# Reshaping a minibinder for a prolyl isomerase

The binder covers a patch of loops, strands and short helices on a peptidyl-prolyl cis-trans isomerase from a Planctomycetales bacterium. Hydrophobic side chains there mix with arginines and exposed backbone.

Target: MLPHGRLVFISAWQQSPQLSLLFGCLLGLSLLGCRSGASAPASVADTPPLDSAPVIAARSAPPTREELAAAGPFSHTSSGLGYRVLVPGSGNKPRSTDRVRVHYHGWLDDGTVFDSSYERGSTTTFALDGVVKGWTEGLQYVSPGGKIELVVPPGLGYGSRAMGEIPPNSTLHFVVELIAINP

Starting binder, 63 residues: MSLDELMKMSNEEFNREMYRMYMEIVEEAERRGMSPDEIYQELSEYPQFFPFFKKPFKKEFGR

Nothing is measured in a lab: every structure and outcome is computed. Each candidate changes the current lead, initially the starting binder, and is compared with it. Residues are the binder's unless marked as the target's.

## E45->N + F50->L

Q: In helix 3, E45 grazes target T124 and T125. In helix 4, F50 rests against target D115 and R120. Is this candidate predicted to bind more tightly?

A: No; predicted binding is far weaker, with no reliable pose. Leucine may not replace the flat ring beside the arginine, but the shorter asparagine could also be responsible.

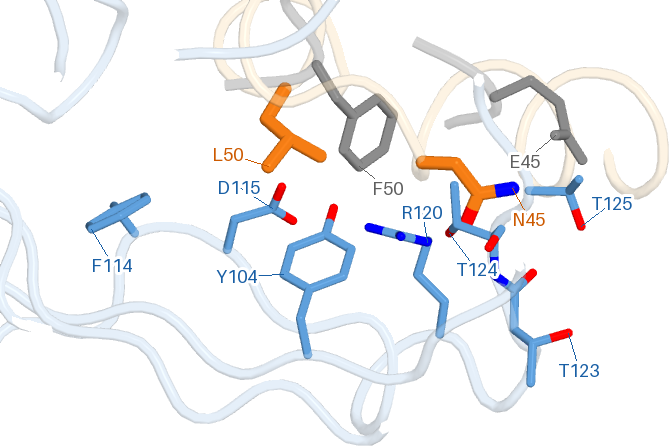
E45->N + F50->L overlaid on the lead's pose near target D115, R120 and T124, with old side chains gray, new ones orange and target residues blue. In every panel, a dashed line is a polar contact in that particular model; the discussion ignores those that don't recur across predictions.

## E42->A + E45->Q

Q: Both glutamates lie in helix 3. E42 has no steady contact, and E45 only brushes target T124 and T125. What verdict would you give?

A: Favourable; predicted binding goes up, and this becomes the current lead. The pose shifts: A42 meets target L26, and R32 meets target F23. Q45 lies against target L29 and T124 and hydrogen-bonds to the target backbone at T123 and T125. Glutamine can both donate and accept hydrogen bonds, and alanine suits a leucine neighbour, so either may help.

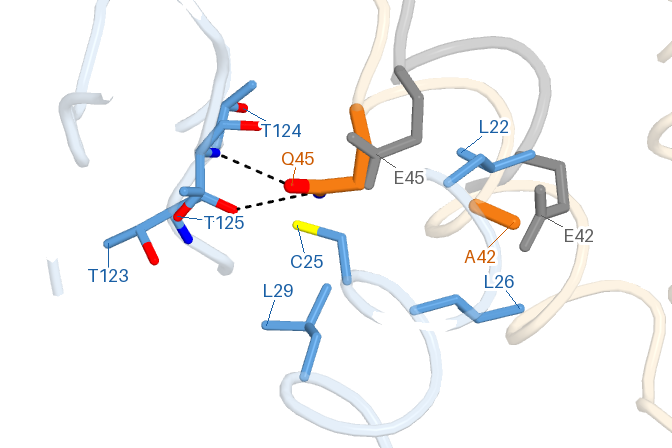
E42->A + E45->Q near target L26, T123, T124 and T125.

## M7->L + N11->E

Q: M7, in helix 1, touches target Y158 and R161, and its backbone hydrogen-bonds to R161. N11, in helix 2, also bonds to that arginine. What do these changes do to the complex?

A: They greatly weaken it in the prediction, leaving no dependable pose. Glutamate might seem a natural partner for arginine, but this site may depend more on shape than charge.

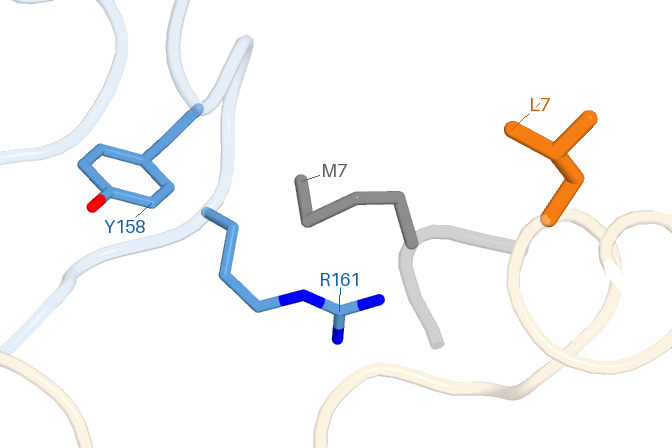
M7->L overlaid on the lead's pose near target Y158 and R161.

## Q41->L + S44->G

Q: In helix 3, Q41 hydrogen-bonds to target S122, and S44 sits against target R120. Should this pair go into affinity maturation?

A: No; it is predicted to undermine binding severely, and no clear pose emerges. Leucine cannot make glutamine's hydrogen bond, and glycine can loosen a helix; this candidate cannot separate those effects.

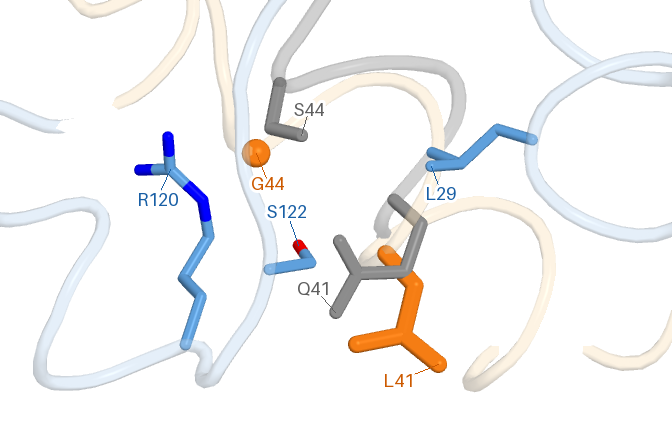
Q41->L + S44->G overlaid on the lead's pose near target R120 and S122.

## M7->L + A29->G

Q: M7 lies against target Y158 and R161, while A29, in helix 2, skims target F23. Is tighter binding expected?

A: No; predicted binding is far weaker, without a trustworthy pose. M7->L has now featured in two large losses, suggesting that branched leucine fits less well than flexible methionine.

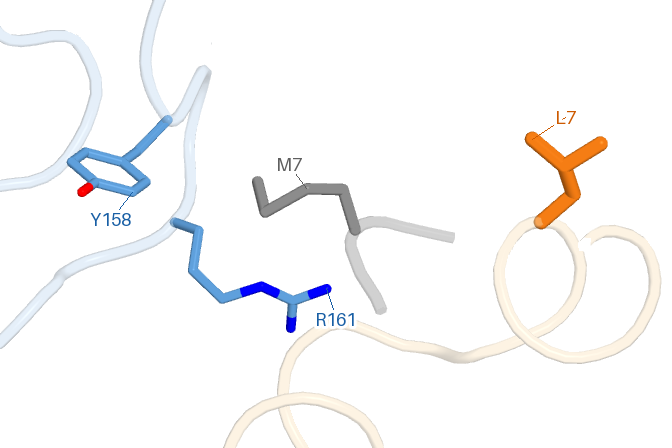
M7->L overlaid on the lead's pose near target Y158 and R161.

## P47->I + Q48->F

Q: In the loop after helix 3, P47 nestles among target Y104, T124, F126 and W135. Q48 touches target V131 and hydrogen-bonds to target G130's backbone and, through its own backbone, to target Y158. What is your verdict?

A: Unfavourable; predicted binding falls sharply, and the pose is uncertain. Proline probably both shapes the loop and suits the aromatic pocket, while phenylalanine lacks glutamine's polar tip.

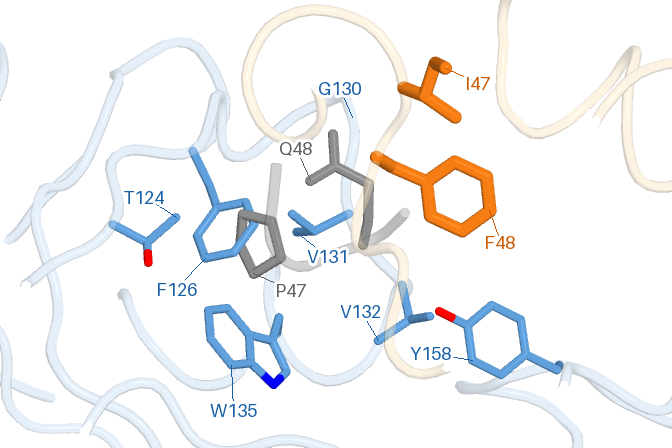
P47->I + Q48->F near target F126, G130, W135 and Y158.

## E27->R + P51->N

Q: E27, in helix 2, grazes target R6 and L7. P51, in helix 4, contacts target I166. What happens to the strength of the complex?

A: It drops steeply in the prediction, with no settled pose. Asparagine may suit the isoleucine poorly, or the new arginine may repel target R6.

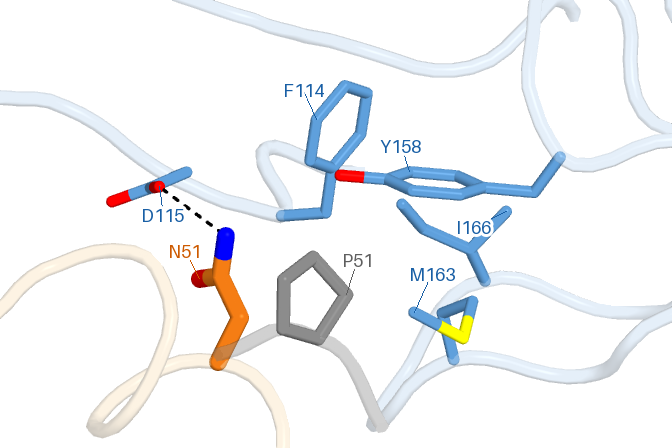
P51->N near target F114, M163 and I166.

## E28->D + R32->M

Q: E28 and R32, both in helix 2, lean on target F23. Should these changes be taken forward?

A: No; they are predicted to harm binding greatly, and no firm pose remains. Aspartate is shorter and less helix-friendly, and methionine lacks the charge that can attract an aromatic ring. Either could matter.

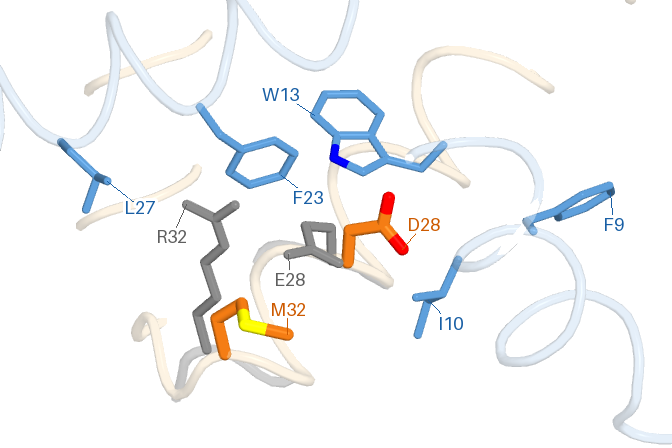
E28->D + R32->M overlaid on the lead's pose near target W13 and F23.

## L3->Q + Y46->M

Q: L3, in helix 1, contacts target V132, and loop residue Y46 contacts target L22. Is this candidate predicted to bind more tightly?

A: No; computed binding is much weaker and the placement unreliable. Making one hydrophobic contact polar while removing a ring from another plausibly costs packing.

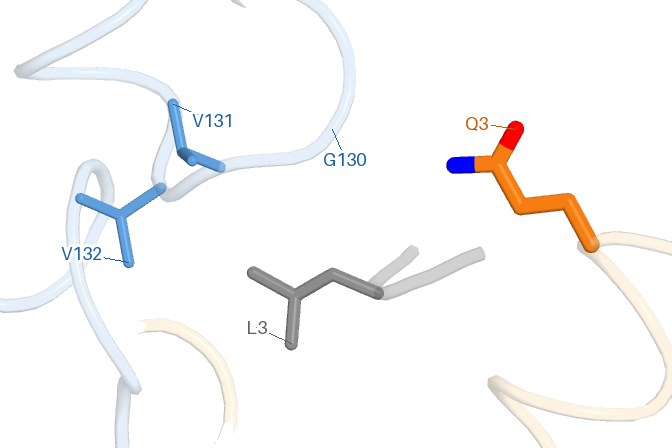
L3->Q overlaid on the lead's pose near target V131 and V132.

## P47->E + F52->I

Q: P47 occupies the pocket lined by target Y104, F126 and W135. F52, in helix 4, rests on target M163. What verdict fits?

A: Unfavourable; predicted binding plunges, with no credible pose. Burying a charge among aromatic rings is probably costly, though isoleucine fares badly here too, hinting that proline's shape matters. Losing the F52 ring may contribute.

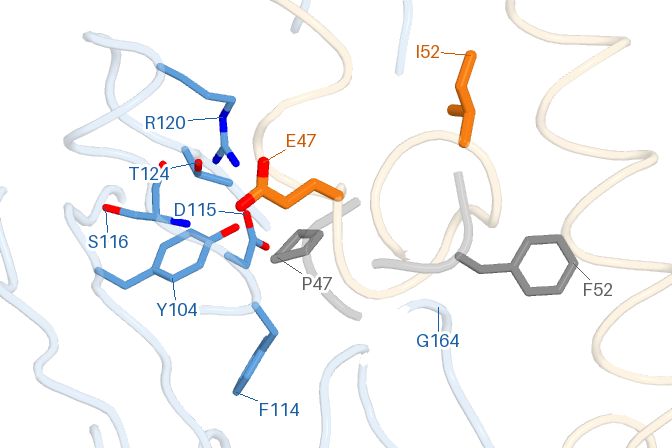
P47->E + F52->I overlaid on the lead's pose near target Y104, F114 and T124.

## E30->R + S44->G

Q: E30, in helix 2, forms a salt bridge with target R6, and S44 sits against target R120. What do these changes do to the complex?

A: They strengthen it in the prediction, and this becomes the current lead. R30 has no steady contact, while the G44 backbone hydrogen-bonds to target R120. Removing the side chain may let the arginine approach, although neither change is tested alone. Glycine's tolerance here casts suspicion on Q41->L in the earlier pairing.

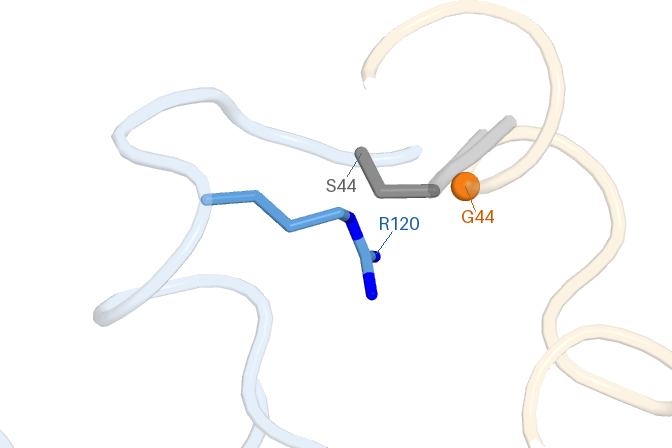
S44->G beside target R120.

## N11->E + F14->Q

Q: In helix 2, N11 hydrogen-bonds to target R161, and F14 covers target R161 and M163. Should this pair go into affinity maturation?

A: No; it is predicted to undermine binding. The pose shifts, and both new residues only graze target R161. L6 and M7 lose contacts with that arginine, and F52 leaves target M163. M18 now meets target M163 and Q41 packs against target S122, apparently without compensating. The F14 ring may organise this whole cluster.

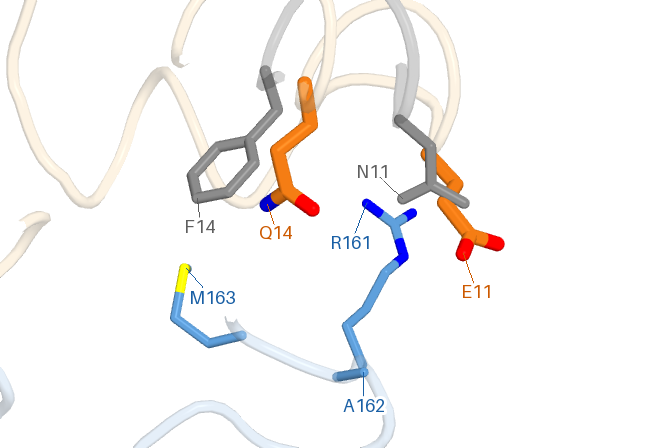
N11->E + F14->Q near target R161 and M163.

## E27->D + A29->G

Q: In the current lead, neither helix 2 residue touches the target steadily. Is tighter binding expected?

A: No, predicted binding is essentially unchanged, so the lead stays. Both positions remain out of steady contact, while M34 gains target F23 and Q45 gains target L22. Tolerance of A29->G, albeit in a newer lead, further implicates M7->L in their joint loss.

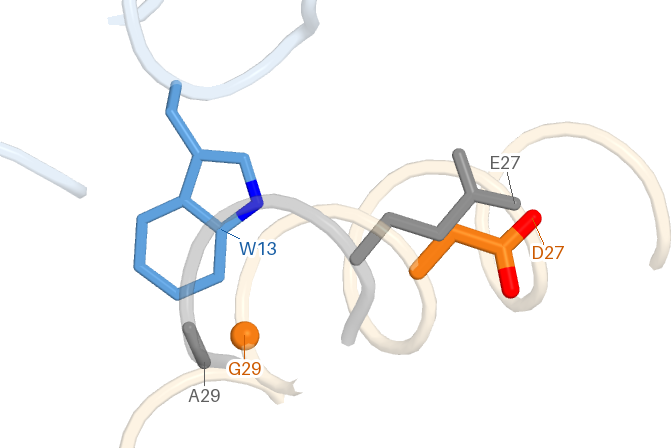
E27->D + A29->G near target W13.

## G44->S + Q45->E

Q: The G44 backbone bonds to target R120. Q45 touches target T124 and bonds to the target backbone at T123 and T125. What verdict would you give for restoring both starting residues?

A: Unfavourable; predicted binding goes down. S44 touches and hydrogen-bonds to target R120, but Q41 loses its bond to that residue's backbone. E45 keeps target T124 and T125 but loses T123, plausibly because a carboxylate cannot donate a hydrogen bond.

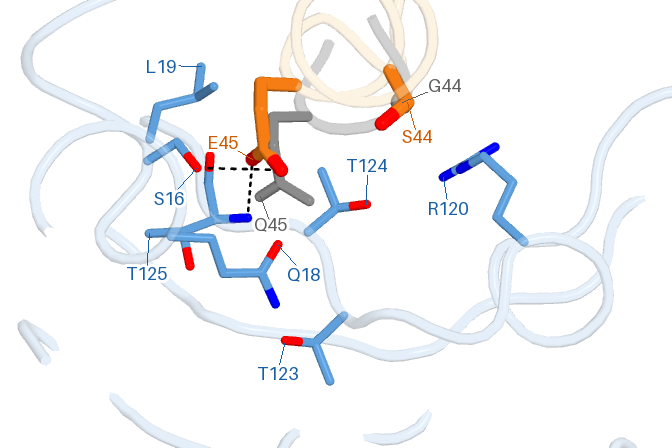
G44->S + Q45->E near target R120, T123 and T125.

## L3->H + K54->F

Q: L3 rests on target V131 and V132. K54, in helix 4, bonds to target F114's backbone and forms a salt bridge with target E165. What happens to the complex?

A: It is predicted to weaken drastically, with no reliable pose. Phenylalanine can make neither lysine interaction, and histidine, like glutamine, may be too polar for the valines.

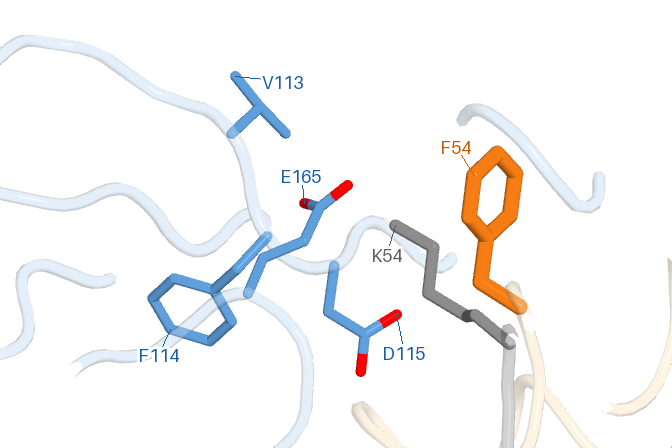
K54->F overlaid on the lead's pose near target F114 and E165.

## F14->V + E28->L

Q: F14 covers target R161 and M163, while E28 now has no steady contact. Should these helix 2 changes be taken forward?

A: No; a large loss of binding is predicted. In a shifted pose, L28 gains target F9 and W13, but V14 scarcely reaches target R161 and M163. L6 loses target R161, P47 loses target W135, and F52 loses target M163. Valine is probably too small to replace the ring.

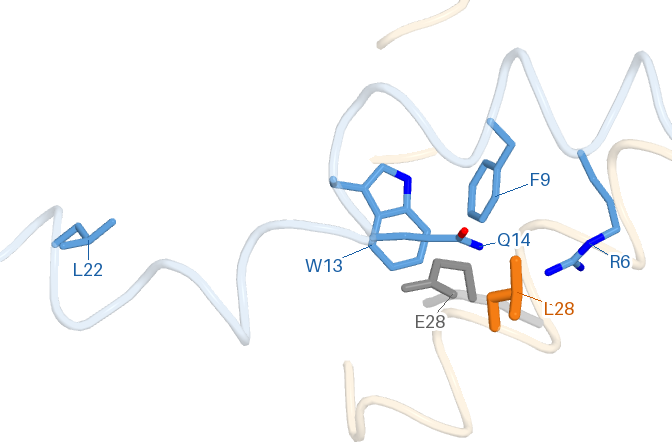
E28->L near target F9 and W13.

## L6->I + F14->M

Q: In helix 1, the L6 backbone hydrogen-bonds to target R161, which F14 covers along with target M163. Is this candidate predicted to bind more tightly?

A: No; predicted binding is weaker. The pose shifts, I6 only brushes target R161, and M14 keeps that arginine but loses target M163. New contacts, including L3 with target Y158 and Y46 with target W13, seem insufficient. All three F14 replacements accompany loss of the bond from position 6, suggesting that the ring supports it.

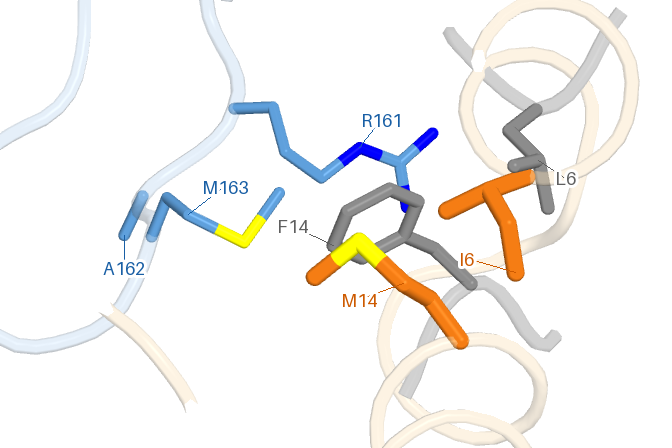
L6->I + F14->M near target R161 and M163.

## What the target wants

The best design carries E30->R + E42->A + S44->G + E45->Q. It is predicted to bind far better than the starting binder, with a confidently modelled interface.

Final binder: MSLDELMKMSNEEFNREMYRMYMEIVEEARRRGMSPDEIYQALGQYPQFFPFFKKPFKKEFGR

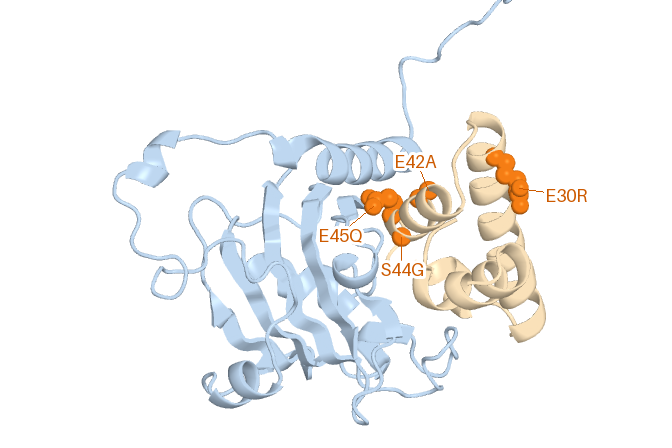
The final complex, target pale blue and binder pale orange, with side chains that differ from the start as orange spheres.

Because changes come in pairs, single-position preferences are inferences. Around target R161, the predictions favor flexible M7, aromatic F14 and neutral N11, with nearby backbone free to bond to the arginine. Hydrophobic L3 covers target V131 and V132, and R32 rests on target F23.

Along helix 3, they favor small residues at 42 and 44, and glutamines at 41 and 45 that hydrogen-bond to the target stretch from R120 to T125. Next come rigid P47 in the aromatic pocket and polar Q48 beside target G130. In helix 4, F50, P51 and F52 supply rings for packing, and K54 supplies a positive charge for target E165.

The predictions argue against replacing those rings, making hydrophobic contacts polar, or trading hydrogen-bonding side chains for greasy ones. Extra peripheral contacts do not appear to make up for disturbing the cluster around target R161.